User: The target is PTS sugar transporter subunit IIA from Vibrio: MMGEYQTKQGVLVEIFQGQVRIAMGGLVVTDKVENIHAITINALDGSSSFYLAVDDSNALLFVEDLAELEAVAQVLGIEVEKG

The starting minibinder is: MKYPLTILFKGKDKENKPIELVLVMDKDGNAAINIFFKEDGELRVELKQFTAKDKKEAIDKFIEVASEYLNKDSFDKSVKLIKKKYL

Computed backbone of the complex, before any changes:
């Protein structure tokens, strides 16, 4: 299965044959799709932020808003969950 | 639930530019602080990985990193909010 999504901030997310590649500026993350999570985190001020989380590194890749997180989650075939 | 402990603070760095700090810790004590520099047109990220034996140790590490990266007003606010919610 192949798919891609580019965020408003220019983060490119690609999936091919169960592997996910995320490019953000000069940083590239590659992992199996089962190791990628779409999460929401509530800030101390009560606002929310949205991320793709990578299992083994605990690296977070920020996503501008919930609509974009839902769109990229759909491309990856995963559910959005609380972080 | 992926992370039993998360702390997200949105503030200003030492150059008064937008910055976000995000602590995550899993159930095994594997933790990381993700630091997002939100400058015009460029996205930069730093990652600080560590282990913590409990939530207090992870929170202490977050405050240490916050003191290094946040300006005084943002740091003072972050500590006040953390104490209110977790301590």
């Amino acid at each position: 299965m192949m798919g891609e999504y580019q965020t408003k901030q220019g983060v490119l997310v690609e999936i091919f044959q169960g592997q996910v590649r995320i490019a953000m500026g000069g940083l590239v993350v590659t992992d199996k799709v089962e190791n990628i999570h779409a999460i929401t985190i509530n800030a101390l001020d009560g606002s929310s932020s949205f991320y793709l989380a990578v299992d083994d590194s605990n690296a977070l890749l920020f996503v501008e808003d919930l609509a974009e997180l839902e769109a990229v989650a759909q491309v990856l075939g995963i559910e959005v969950e609380k972080g | 639930m992926k992370y039993p402990l998360t702390i997200l603070f949105k503030g200003k760095d030492k150059e008064n530019k937008p910055i976000e700090l995000v602590l995550v810790m899993d159930k095994d004590g594997n933790a990381a602080i993700n630091i997002f520099f939100k400058e015009d047109g460029e996205l930069r990220v730093e990652l600080k990985q560590f282990t913590a034996k409990d939530k207090k140790e992870a929170i202490d590490k977050f405050i240490e990193v916050a003191s290094e990266y946040l300006n005084k007003d943002s740091f003072d606010k972050s500590v006040k909010l953390i104490k209110k919610k977790y301590l």

Where do they meet?

Reply: The binder's strands lie across a target sheet bearing Met24, Ile41, Tyr51, Leu60 and Phe62, and its N-terminal loop reaches the target's His37 and Asp55. All structures and binding effects here are computed, not measured, and may be mistaken.

User: The first variant changes binder Met1 to Ser, Tyr3 to Thr, Lys10 to Leu and Leu81 to Tyr. On the target, Met1 grazes Gly83, Tyr3 contacts Ile39, Asn58 and Gly83, Lys10 hydrogen-bonds to Ser47, Ser48 and Ser49, and Leu81 touches Leu44. Is this bad news for binding?

Reply: Yes, very bad news in the prediction. No reliable pose emerges. Losing the tyrosine ring or lysine's hydrogen bonds could be responsible, but the changes cannot be separated.

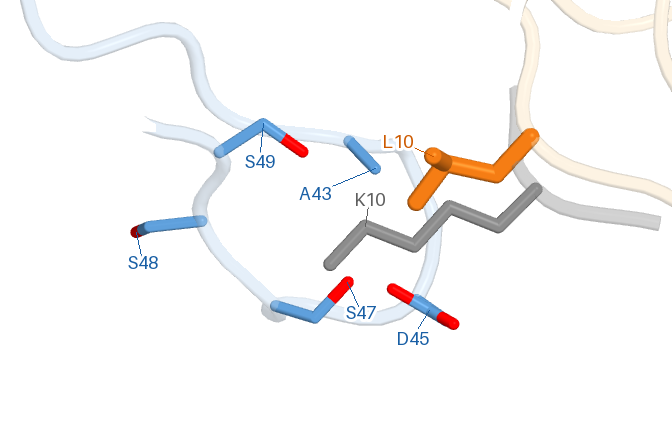
Lys10 to Leu near target Ser47, Ser48 and Ser49, with the old side chain gray, the new orange and the target blue. In every panel, a dashed line is a polar contact in that particular model; the description keeps to bonds found in a majority of the models.

User: Binder Leu8 lies against target Ile41, Asn42, Ala43 and Ser49, pairing backbones with Leu44. True or false: Leu8 to Ile binds less tightly.

Reply: True, it is predicted to bind far less tightly. Isoleucine touches target Ile41, Ala43 and Tyr51 but loses the pairing. Branching next to the backbone may push the strands apart.

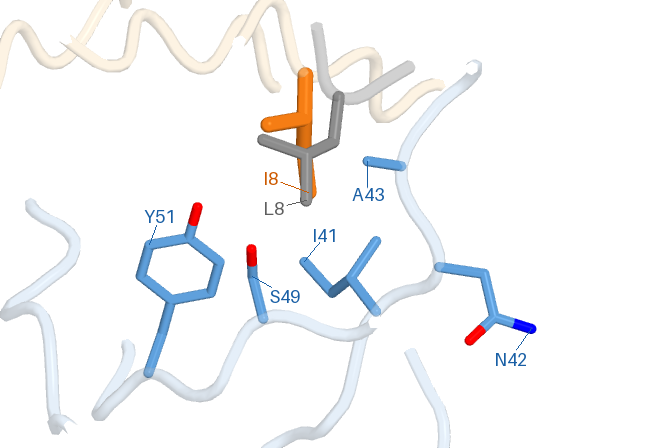
Leu8 to Ile beside target Ile41, Ala43 and Tyr51.

User: Binder Glu20 only brushes target Ser49 and Tyr51. Would Glu20 to His hold on more firmly?

Reply: Yes, more firmly in the model, and this becomes the parent sequence, the one later changes build on. Histidine only skims target Ser49 and Phe62, so contacts explain little. Removing a charge beside aromatic rings may help.

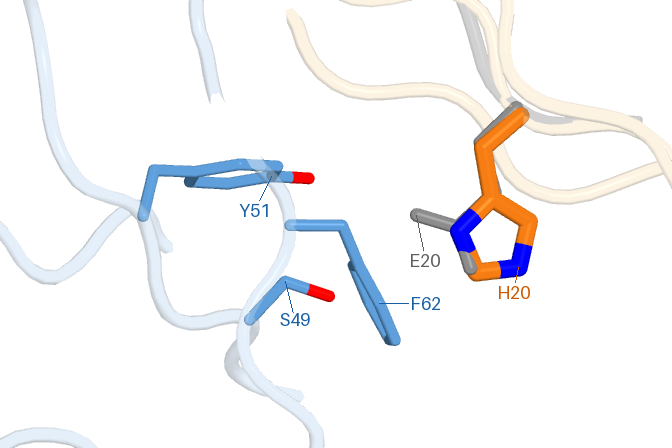
Glu20 to His near target Ser49, Tyr51 and Phe62.

User: Next are binder Lys38 to Glu, Arg44 to Lys, Gln49 to Arg and Asp73 to Glu. Lys38 grazes target Gln9, Arg44 and Gln49 hydrogen-bond to the target backbone at Gly25 and Ser57, and Asp73 has no steady contact. Does the target get a stronger partner?

Reply: No, a weaker one is predicted. Arg49 adds a bond to target Asp56's backbone, but Lys44 loses the bond to Gly25 and Glu38 loses touch. Those losses may outweigh the gain.

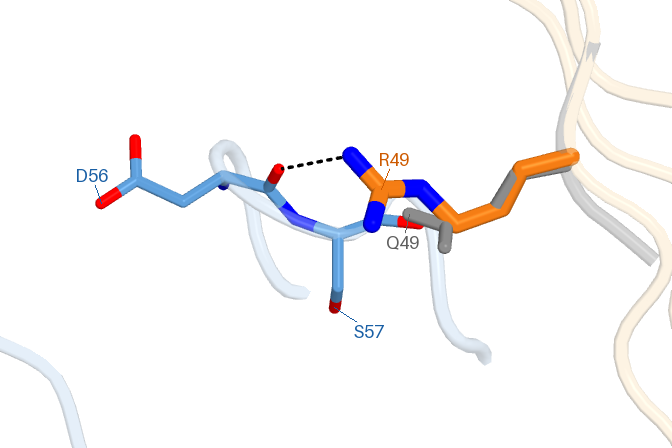
Gln49 to Arg beside target Asp56 and Ser57.

User: Now take binder Met1 to Phe, Leu43 to Trp, Leu47 to Phe and Ser78 to Leu. On the target, Met1 skims Gly83, Leu43 rests on Met24 and Phe62, Leu47 meets Ala59, and Ser78 brushes Leu44. Is that bad for binding?

Reply: Yes, computed binding falls sharply. Phe1 reaches target His37, Ile39 and Ala53, apparently displacing binder Lys2 and Tyr3, and Trp43 loses target Met24. The added bulk may disrupt existing contacts.

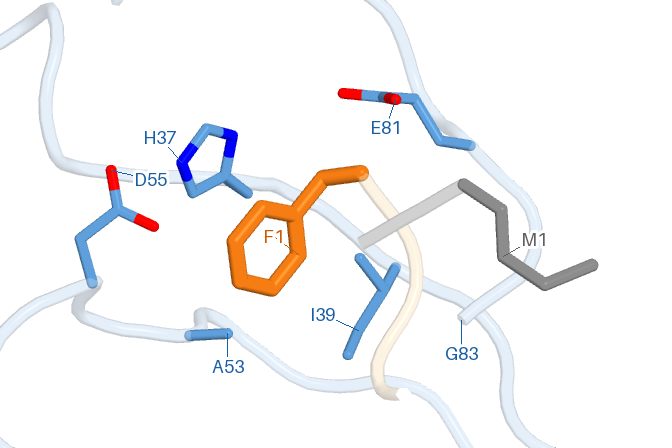
Met1 to Phe near target His37, Ile39 and Ala53.

User: Consider binder Lys2 to Arg, Leu8 to Ala, Arg44 to Met and Asp73 to Glu. On the target, Lys2 touches His37 and forms a salt bridge with Asp55, Leu8 contacts Ile41, Ala43 and Leu44, and Arg44 bonds to Gly25. Asp73 has no steady partner. True or false: this binds less tightly than the parent sequence.

Reply: False; it is predicted to bind more tightly, and all these changes carry forward. Arg2 hydrogen-bonds to target His37 and bridges Asp55 and Glu81, as its broad charged tip allows. Ala8 keeps the backbone pairing with target Leu44, and Met44 rests on target Gly25. Arginine is a plausible contributor, but no change is isolated.

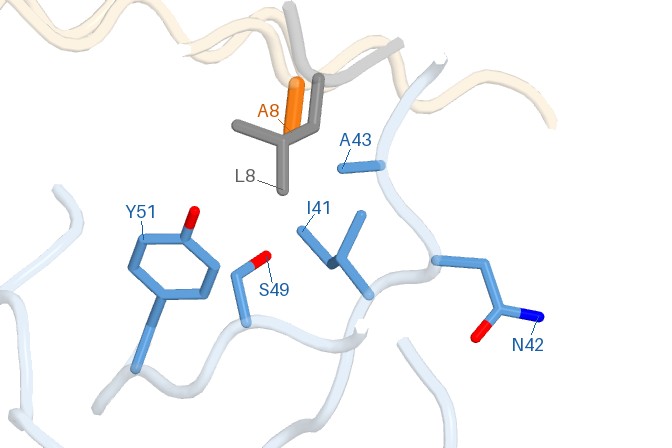
Leu8 to Ala near target Ile41 and Ala43.

User: Binder Tyr3 nestles against target Ile39, Ala53 and Gly83 and hydrogen-bonds to Asn58. Would Tyr3 to Asn grip more firmly?

Reply: No, far less firmly in the model. Asparagine merely grazes target Asn58, and binder Arg2 loses its bridge to target Glu81. The ring probably anchors the whole loop.

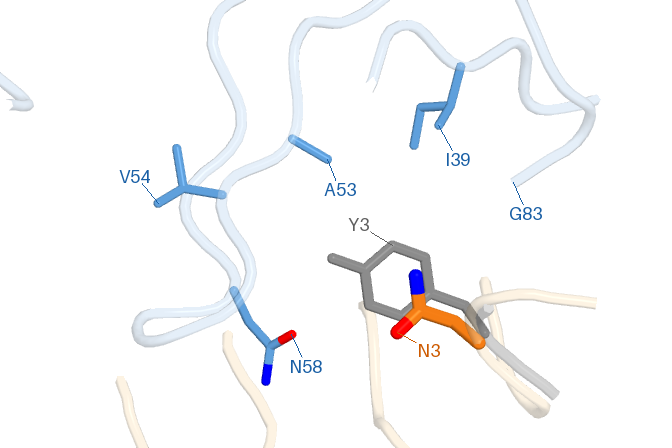
Tyr3 to Asn near target Ile39, Ala53, Asn58 and Gly83.

User: What about binder Ile7 to Val, Leu43 to Asn and Lys85 to Asp? On the target, Ile7 touches Leu44, Leu43 contacts Gln9, Met24 and Phe62 and pairs with Gly25, and Lys85 skims Asn42 and Leu44. Is this a stronger partner?

Reply: No, the prediction is a weaker one. Val7 still touches target Leu44, but Asn43 makes only glancing contact, and binder positions 43 and 45 lose their pairing with target Gly25. A polar residue on that greasy patch is the likeliest cause.

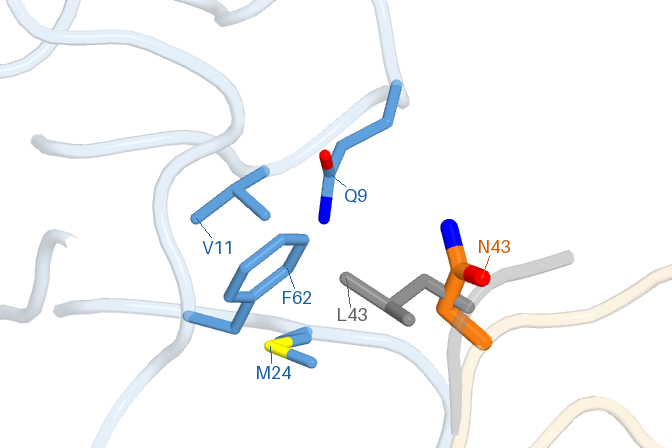
Leu43 to Asn near target Gln9, Met24 and Phe62.

User: Binder Met25 has no lasting contact with the target. Is Met25 to Leu bad news?

Reply: Yes, predicted binding weakens. Leucine also makes no steady contact, and binder Asp26 gains a bond to target Asn58, so the contacts don't explain it. The binder's own packing may shift.

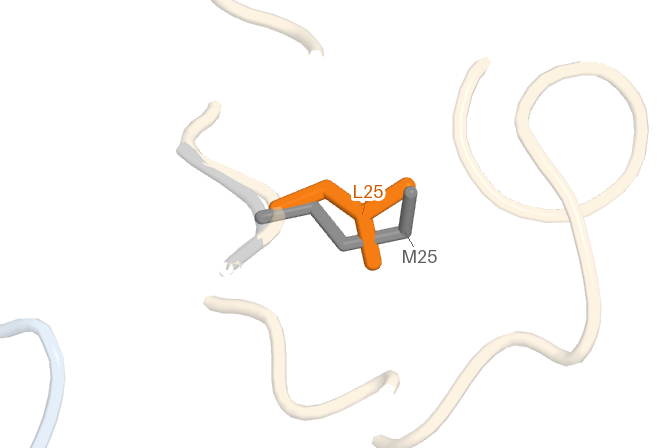
Met25 to Leu, with no target residue near enough to draw.

User: Next come binder Ala8 to His, Val24 to Ile, Glu42 to Tyr and Leu43 to Tyr. On the target, Ala8 meets Ala43 and Leu44, Val24 touches Asn58, Glu42 brushes Gly25, and Leu43 contacts Gln9, Met24, Gly25 and Phe62. True or false: binding loosens.

Reply: True, by a wide margin in the model. His8 bonds to target Ser49 and Tyr51, but binder His20 loses its own bond to Tyr51, Tyr43 loses target Met24 and Gly25, and binder Arg2 loses its bridge to target Asp55. The larger residues may crowd the interface.

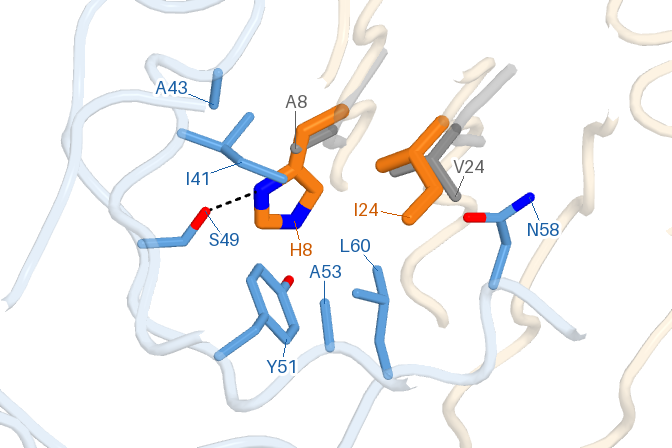
Ala8 to His and Val24 to Ile near target Ser49, Tyr51, Asn58 and Leu60.

User: Binder Phe36 sits on target Met24, Tyr51, Leu60 and Phe62. Would Phe36 to Ile hold more firmly?

Reply: No, about as firmly by prediction, so phenylalanine stays. Isoleucine keeps only target Phe62, while binder Val24 gains target Leu60 and binder Lys38 bonds to target Gln9. A smaller hydrophobic residue seems sufficient, perhaps because others compensate.

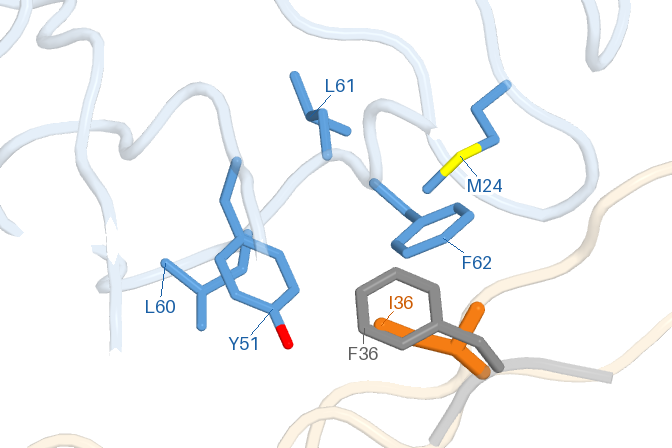
Phe36 to Ile near target Tyr51, Leu60 and Phe62.

User: Take binder Met1 to Asn, Phe9 to Asp and Tyr69 to Lys. Met1 grazes target Gly83, Phe9 touches target Leu44, and Tyr69 has no steady contact. Does the target gain a stronger partner?

Reply: Yes, a stronger one is predicted, and this becomes the parent sequence. Asp9 still touches target Leu44, Asn1 and Lys69 make no lasting contact, and binder Lys10 gains bonds to target Ser47 and Ser48. Better placement of that lysine may help, though which change matters is unclear.

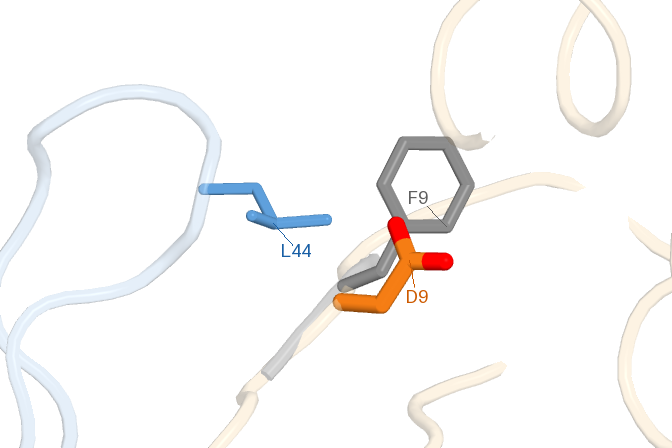
Phe9 to Asp beside target Leu44.

User: Now binder Arg2 to Lys, Asp9 to Leu and Asn34 to Phe. On the target, Arg2 engages His37, Asp55 and Glu81, Asp9 touches Leu44, and Asn34 hydrogen-bonds to the backbone of Asn58 and Leu60. Is this bad for binding?

Reply: Yes, the expected loss is large. Lys2 keeps only target Asp55, binder Tyr3 slips from its site, and Phe34 touches target Ala59 and Leu60 but cannot supply asparagine's hydrogen bonds. Any of these losses could matter.

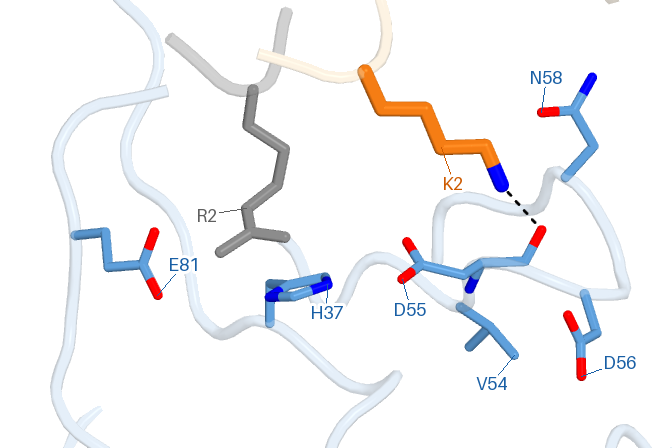
Arg2 to Lys near target His37, Asp55 and Glu81.

User: Binder Phe36 now contacts target Tyr51, Leu60, Leu61 and Phe62. True or false: Phe36 to Tyr binds less tightly.

Reply: True, according to the prediction. Tyrosine keeps most of the packing and even bonds to target Leu60's backbone. That bond may not repay the cost of burying a hydroxyl.

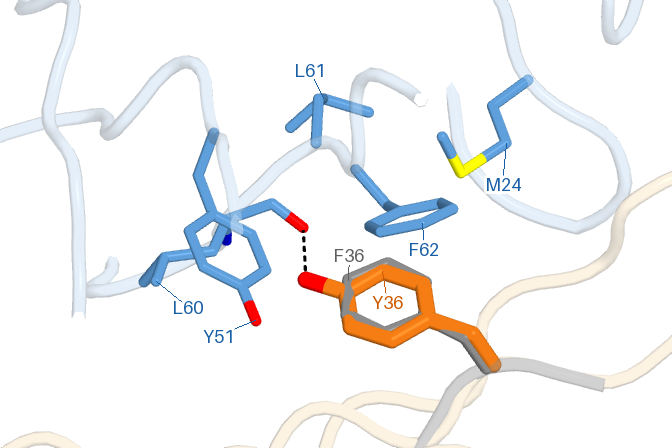
Phe36 to Tyr near target Tyr51, Leu60 and Phe62.

User: Consider binder Arg2 to Asn, His20 to Phe, Asn30 to Gln and Leu47 to Ile. On the target, Arg2 holds His37, Asp55 and Glu81, His20 bonds to Tyr51 and touches Phe62, Asn30's backbone bonds to Asn58, and Leu47 meets Ala59. Would the grip be firmer?

Reply: No, much looser in the model. Asn2 forms no salt bridges and Phe20 loses target Tyr51, while Gln30 and Ile47 keep the earlier contacts. The lost polar interactions probably account for it.

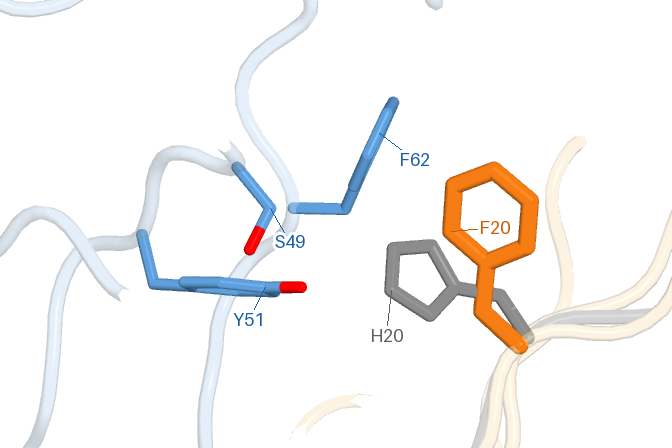
His20 to Phe near target Ser49, Tyr51 and Phe62.

User: Binder Lys38 hydrogen-bonds to target Gln9. Does Lys38 to His make a stronger partner?

Reply: No, an equivalent one by prediction, and lysine stays. Histidine makes the same bond, suggesting that a full positive charge is unnecessary here.

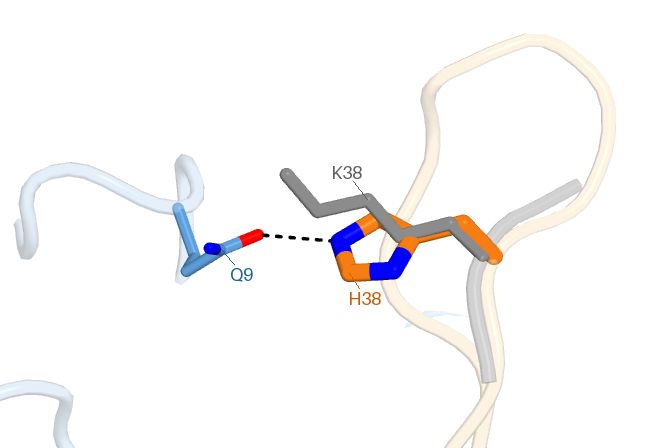
Lys38 to His beside target Gln9.

User: Binder Ala32 rests against target Asn58. Is Ala32 to Glu bad news?

Reply: Yes, predicted binding drops steeply. Glutamate bonds to target Ala59's backbone, but binder Val24 and Asn30 lose target Asn58. A long, charged side chain probably fits this close approach poorly.

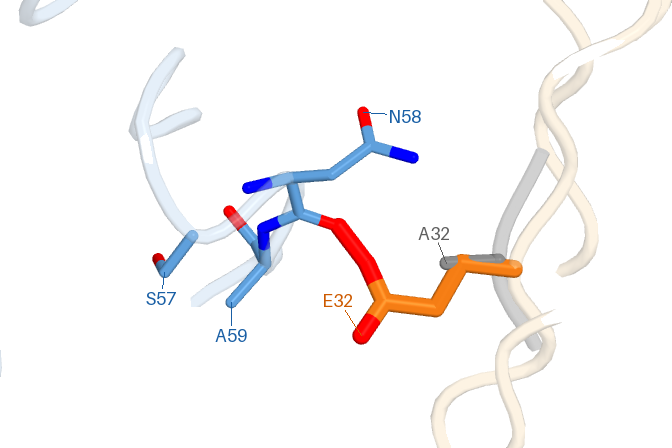
Ala32 to Glu near target Ser57, Asn58 and Ala59.

User: Binder Phe36 still covers target Tyr51, Leu60, Leu61 and Phe62. True or false: Phe36 to Ser binds less tightly.

Reply: True, in the model. Serine only brushes target Phe62, and binder His20 loses its bond to target Tyr51. With isoleucine tolerated and tyrosine weaker, this position seems to prefer a fully nonpolar side chain.

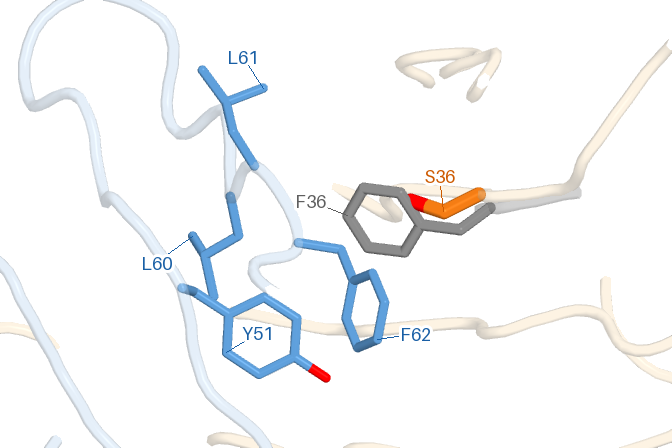
Phe36 to Ser near target Tyr51, Leu60 and Phe62.

User: Which design comes out best, and what does this target want?

Reply: The best design, predicted to bind far better than the start and with a confident interface, is: NRYPLTIADKGKDKENKPIHLVLVMDKDGNAAINIFFKEDGELMVELKQFTAKDKKEAIDKFIEVASEKLNKESFDKSVKLIKKKYL

It carries Met1 to Asn, Lys2 to Arg, Leu8 to Ala, Phe9 to Asp, Glu20 to His, Arg44 to Met, Tyr69 to Lys and Asp73 to Glu.

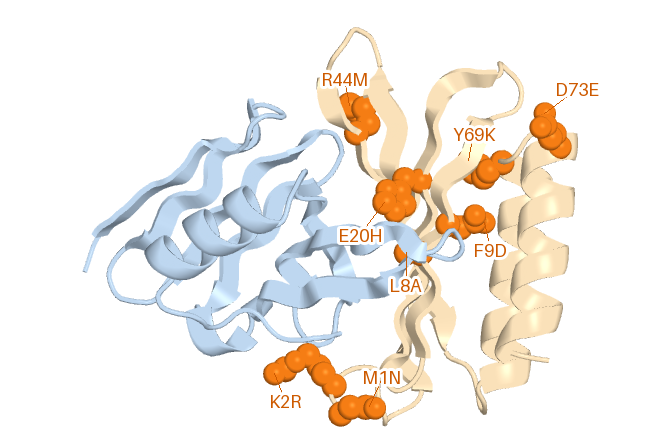
The final complex, with the target pale blue, the binder pale orange and side chains that differ from the start as orange spheres.

The predictions favor backbone pairing with target Leu44 and Gly25, with nonpolar binder side chains between those edges: Phe or Ile at 36 against target Phe62, and probably Leu at 43. They favor binder Tyr3 on target Ile39 and Ala53, His20 by target Tyr51 and Phe62, and a small Ala32 against target Asn58.

Grouped changes suggest, less certainly, binder Arg2 for target Asp55 and Glu81, Ala8 beside target Ala43, Lys10 for target Ser47 and Ser48, and Asn34 for the target backbone at Asn58 and Leu60.

In the binder, the predictions argue against shrinking Tyr3, isoleucine at 8, leucine at 25, glutamate at 32 and a hydroxyl at 36. Extra bulk or a new hydrogen bond seems a poor trade when it displaces existing contacts.